An aspartate on a loop of the target, a SnoaL-like protein from Thermosporothrix, offered a negative charge to two basic side chains of the starting nanobody, at a site built largely from helices.

Target sequence: MINVICAEDCGNAPKKQQLKDYTIACANNNFSSAAAFVTDTIVWDIVGQERFEGINRYTQALERLKEENITELHIENIITHGNTGAINGTKKLGNGTTIAFCDVFIFTSTRRNSSIKAISSYRIPLCS

Starting nanobody: QVQLVESGGGLVQAGGSLRLSCVVSGSISSSIVSGWYRQAPGKQRELVAAITSFGRTRYVDSVKGRFTISKDNAKKTVYLQMNSLKPEDTADYFCNLADFSEGYSDVWGQGTQVTVSS

That aspartate, Asp40, formed salt bridges with the binder's Arg58 and Lys64, while all three CDR loops met the target's helices. Every structure and outcome described here was predicted computationally, and none was tested by experiment. The starting nanobody served as the current lead until a design improved on it.

The first design changed Ala98 to His in CDR3, where the alanine had only grazed the target's Asn30 and Ser33. Predicted binding was far weaker, and the nanobody could not be placed reliably. An imidazole ring probably needed more room than this position offered.

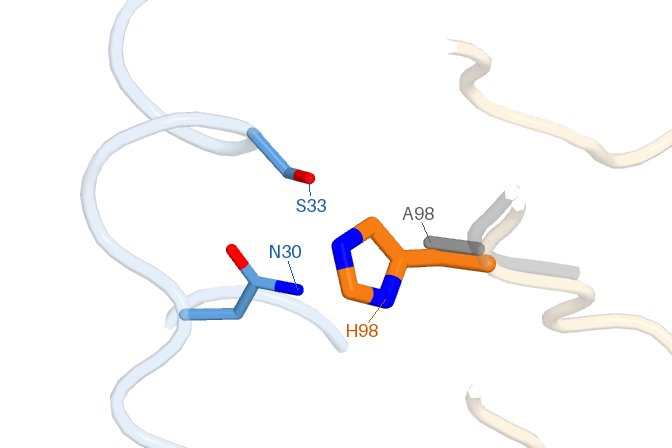
Ala98 to His, with the old side chain in gray, the new one in orange, and target residues Asn30 and Ser33 in blue. The close-ups each come from a single predicted structure, whose polar contacts are dashed; only those that persist from model to model count as bonds in the text.

Arg58 to Trp replaced a CDR2 residue that, besides pairing with Asp40, hydrogen-bonded to the target backbone at Ala35 and Val38 and rested against Ala36 and Ile55. The mutation was computed to be highly unfavorable, leaving no dependable model of the complex. A rigid, neutral indole presumably could not reproduce arginine's polar network.

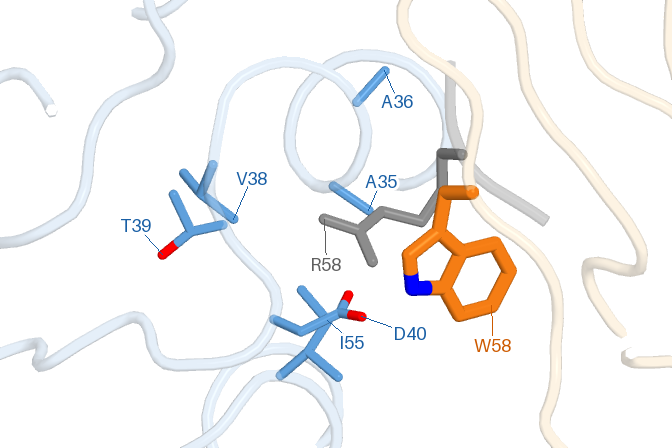
Arg58 to Trp, with target residues Ala35, Val38, Asp40 and Ile55.

In CDR3, Asp106 to Asn altered a residue with no lasting target contact. Predicted binding was stronger, and this design became the current lead. Asn106 merely brushed the target's Asn30, while the backbone of the binder's Phe100 gained a hydrogen bond to target Lys20. Removing a charge may have helped the loop settle, though the direct contacts explained little.

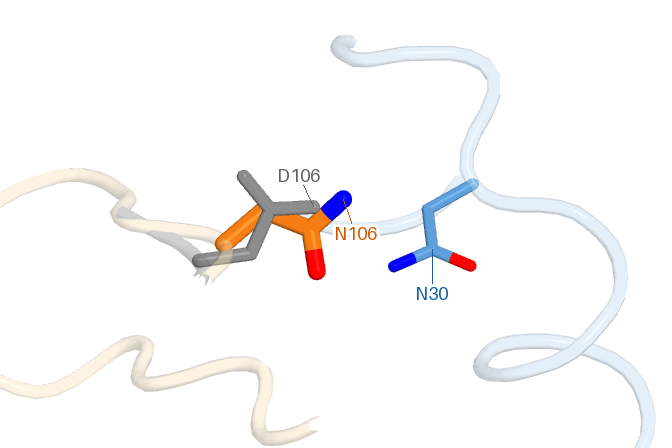
Asp106 to Asn, beside target Asn30.

Val33 to Phe enlarged a CDR1 side chain nestled against the target's Ser33 and Phe37. Predicted binding fell sharply, and no convincing bound arrangement emerged. Valine likely filled the available space already.

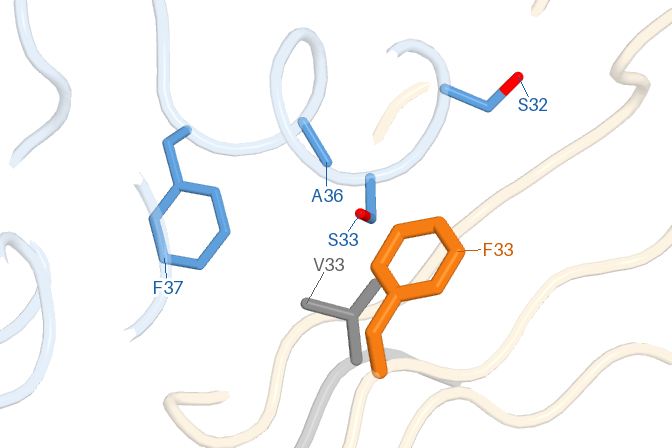
Val33 to Phe, with target residues Ser32, Ser33, Ala36 and Phe37.

Phe54 to Tyr added a hydroxyl to a CDR2 ring lying against the target's Pro14, Gln17, Gln18, Arg112 and Asn113. This was computed to be unfavorable. Tyrosine kept only the contacts with the glutamines, and the bond to target Lys20 disappeared. The hydroxyl may have been hard to accommodate, shifting the ring.

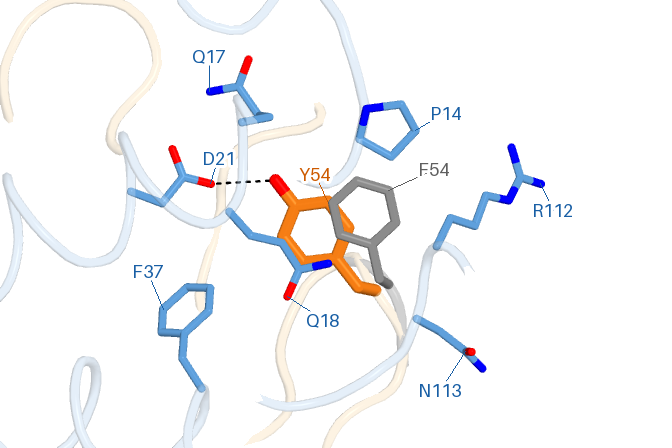
Phe54 to Tyr, among target residues Pro14, Gln17, Gln18, Arg112 and Asn113.

Arg58 to Leu revisited the binder arginine that linked the target's Asp40 and nearby backbone. The design had much weaker predicted binding and no trustworthy placement. Leucine could supply neither charge nor side-chain hydrogen bonds, suggesting that hydrophobic contact alone was insufficient here.

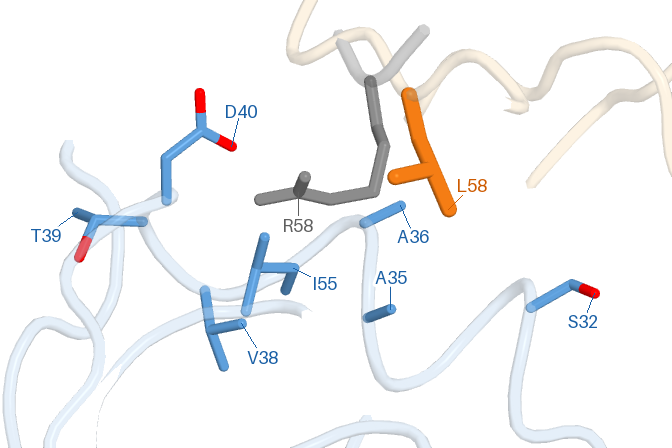
Arg58 to Leu, with target residues Ala35, Val38, Asp40 and Ile55.

Phe100 to Tyr modified the CDR3 residue whose ring covered the target's Asp21, Ile24 and Ala25 and whose backbone bonded to Lys20. The change was computed to be strongly unfavorable, and the binding geometry became uncertain. Plausibly, the ring sat too snugly on the helix to admit a hydroxyl, which is costly to bury without a partner.

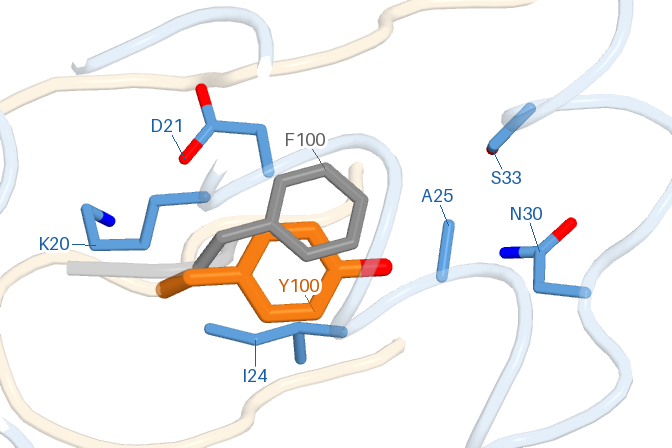
Phe100 to Tyr, laid onto the earlier design's pose, with target residues Lys20, Asp21, Ile24 and Ala25.

In CDR2, Ser53 to Ile exchanged a residue that hydrogen-bonded to the target's Gln17 in the current lead. Predicted binding was far weaker, with no reliable complex to inspect. Losing the hydroxyl and adding branched bulk could both have contributed.

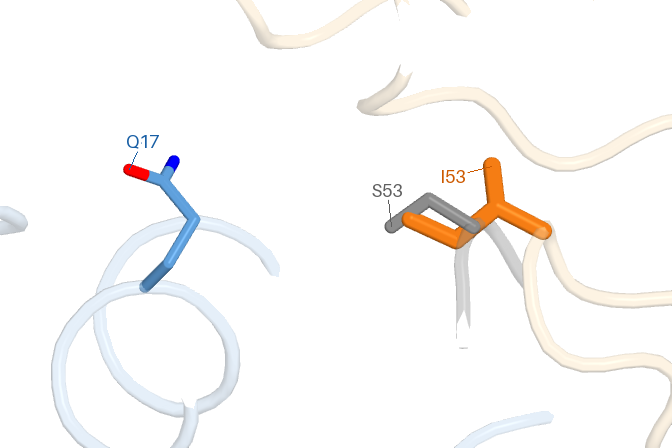
Ser53 to Ile, beside target Gln17.

Phe54 to Leu put an aliphatic side chain where the binder's ring reached from target Pro14, Gln17 and Gln18 to Arg112 and Asn113. Predicted binding was essentially unchanged, so the current lead kept phenylalanine. Leucine still touched Gln18, Arg112 and Asn113. Taken with the tyrosine result, this suggested that nonpolar character mattered more than aromaticity.

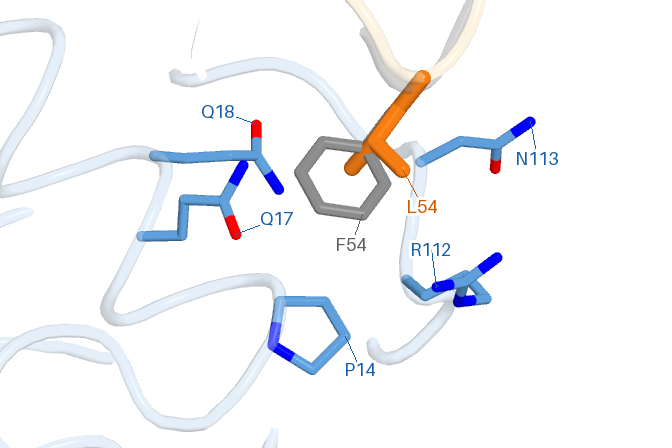
Phe54 to Leu, among target residues Pro14, Gln17, Gln18, Arg112 and Asn113.

Ser53 to Asn substituted an amide for the binder hydroxyl next to target Gln17. It was computed to be unfavorable. Asparagine found no steady partner, and the bond to target Lys20 was lost. Polarity seemed less disruptive than isoleucine's bulk, but serine's short reach apparently suited Gln17 better.

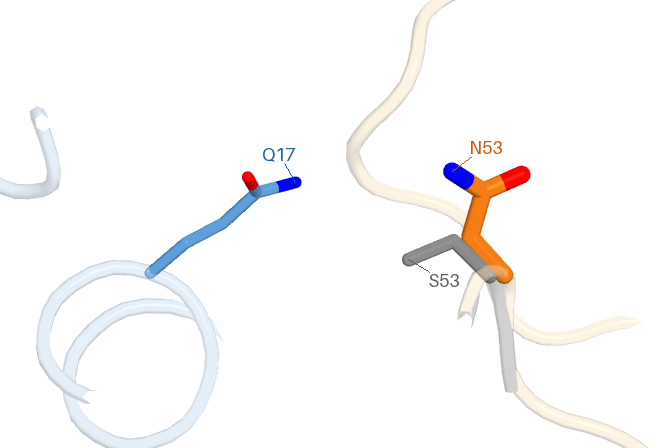
Ser53 to Asn, beside target Gln17.

Arg58 to Gln placed a neutral, polar residue at the binder's salt bridge with target Asp40. Predicted binding weakened. Glutamine preserved the bonds to the target backbone at Ala35 and Val38 and hydrogen-bonded to Asp40, but gave up the salt bridge and the Ile55 contact. Elsewhere, binder Asp61 gained a hydrogen bond to target Asn56, and the Lys20 bond vanished. Hydrogen bonding probably explained why glutamine fared better than tryptophan or leucine, with arginine's charge and length adding something more.

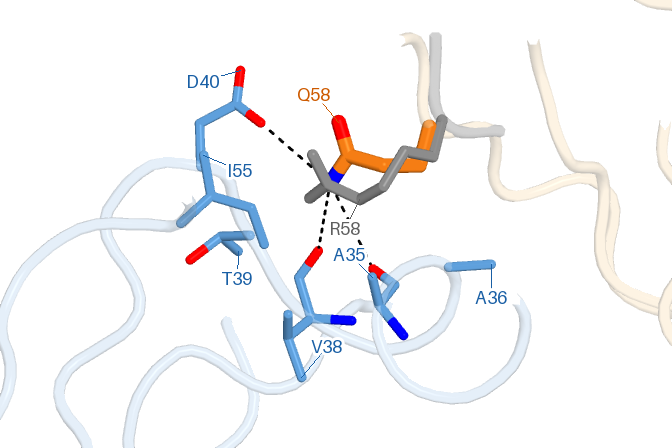
Arg58 to Gln, with target residues Ala35, Val38, Asp40 and Ile55.

Nearby in CDR2, Arg56 to Gln replaced a residue hydrogen-bonded to the target's Ser115. The mutation was computed to be favorable and joined Asn106 in the current lead. Gln56 formed hydrogen bonds to target Gln18 and the backbone of Ser114, so the shorter side chain may have fitted better between helix and loop. The Lys20 bond was lost here too, which argued against its being essential.

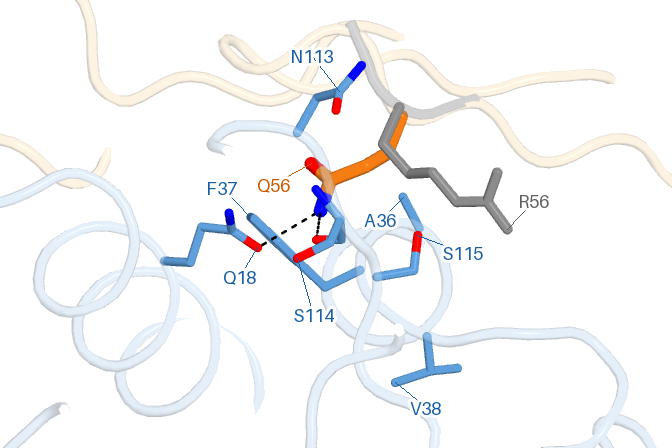
Arg56 to Gln, with target residues Gln18, Ser114 and Ser115.

Ile32 to Val trimmed a CDR1 residue that had no persistent contact with the target. Predicted binding stayed about level, and the mutation was not kept. Valine likewise remained out of contact.

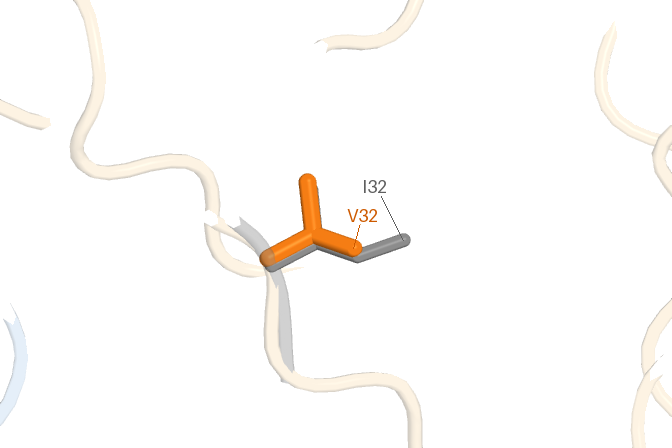
Ile32 to Val, with no target residue close enough to draw.

Ser105 to Thr added a methyl group at a CDR3 position lacking a regular target partner. The computed effect was neutral, leaving the current lead in place. Threonine found no partner either, which probably accounted for the tolerance.

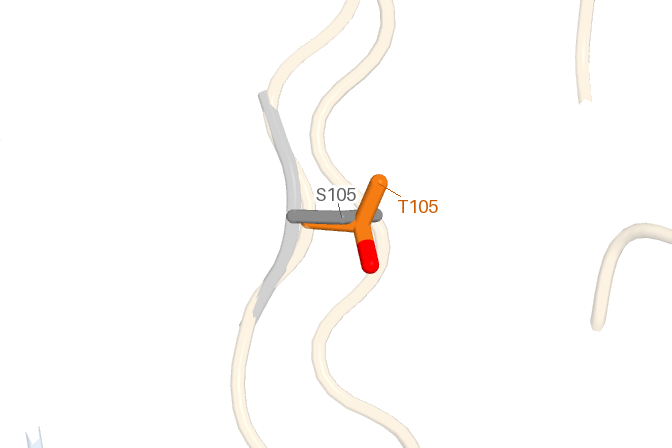
Ser105 to Thr, with no target residue close enough to draw.

Tyr104 to Lys swapped a CDR3 ring that lay against the target's Ile24, Asn28 and Asn30 and hydrogen-bonded to Asn30. Predicted binding was weaker. Lysine made no stable contact, although binder Ser31 gained a hydrogen bond to target Asp21 and binder Phe100 reached target Ser33. A flexible, charged chain seemed a poor substitute for tyrosine's broad face and hydroxyl.

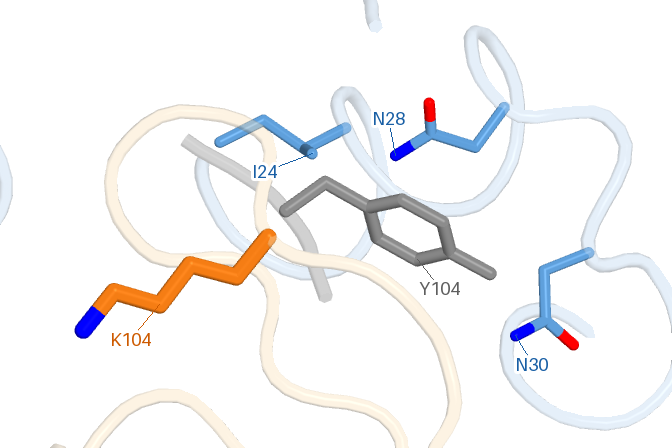
Tyr104 to Lys, with target residues Ile24, Asn28 and Asn30.

Gly103 to Lys introduced a long side chain where CDR3 had skimmed the target's Val4 and Ile24. Predicted binding hardly moved, and glycine was retained. The lysine did not engage the target, and binder Tyr104 lost its packing against Ile24 and Asn30. New contacts may have compensated: binder Ser30 and Ser31 hydrogen-bonded to target Gln17 and Asp21, respectively, and binder Phe100 touched target Ser33.

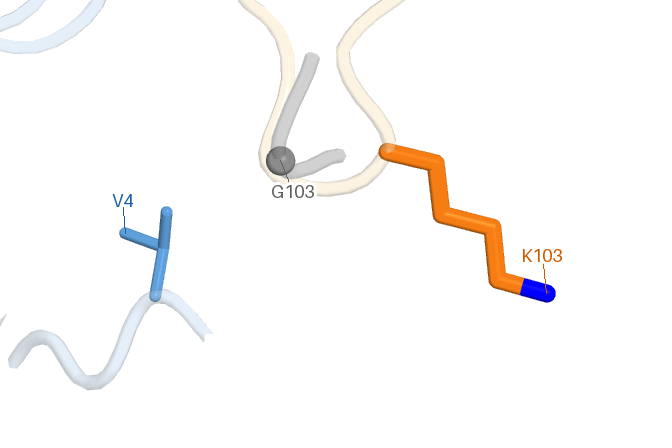
Gly103 to Lys, beside target Val4.

Ser101 to Gly removed a CDR3 side chain at a position in slight contact with target Lys20. This was computed to make little difference and was not adopted. Glycine had no steady contact, and binder Tyr104 stopped packing against target Asn30, apparently at little cost.

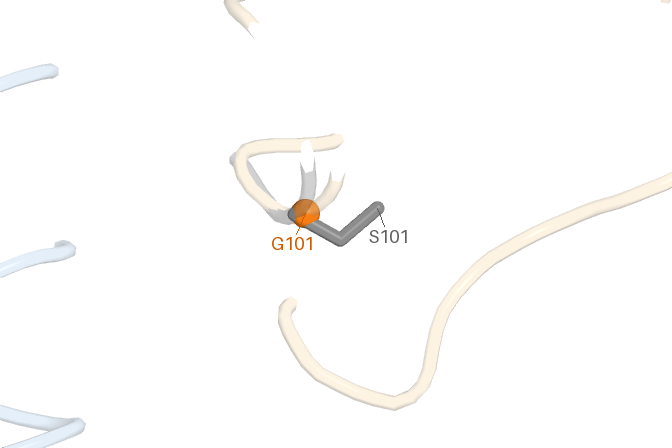
Ser101 to Gly, with no target residue close enough to draw.

The best design overall carried Asp106 to Asn and Arg56 to Gln. Its interface was modelled with confidence, and its predicted binding was far stronger than that of the starting nanobody.

Final nanobody: QVQLVESGGGLVQAGGSLRLSCVVSGSISSSIVSGWYRQAPGKQRELVAAITSFGQTRYVDSVKGRFTISKDNAKKTVYLQMNSLKPEDTADYFCNLADFSEGYSNVWGQGTQVTVSS

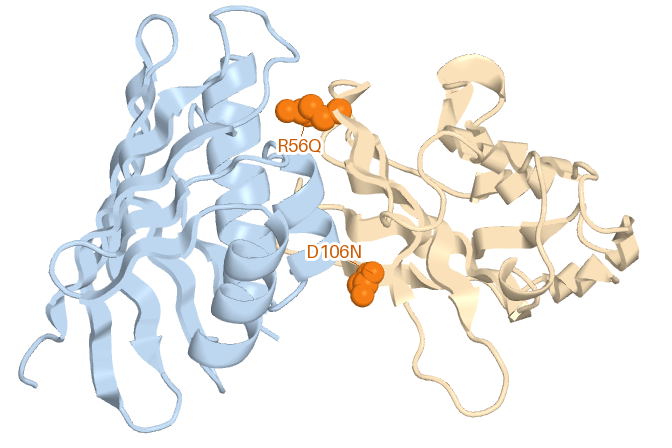
The whole final complex, with the target in pale blue, the binder in pale orange, and the mutated side chains Gln56 and Asn106 as orange spheres.

Against this target, the predictions favored a CDR2 with arginine at 58 to engage the target's Asp40 and neighboring backbone, glutamine at 56 to link target Gln18 and Ser114, a nonpolar phenylalanine or leucine at 54, and a small serine at 53. In CDR3, they favored Phe100 and Tyr104 around the target's Ile24, with neutral asparagine at 106. Compact residues were preferred at binder positions 33 and 98, while positions 32, 101, 103 and 105 each tolerated the one mutation tried. The binder's Ser30, Ser31, Thr52 and framework residues Tyr37, Leu47 and Lys64 also contacted the target but were never varied. The changes to avoid, as far as the predictions showed, were adding bulk at 33, 53 or 98, putting a hydroxyl on the rings at 54 or 100, trading Tyr104 for lysine, and giving up Arg58.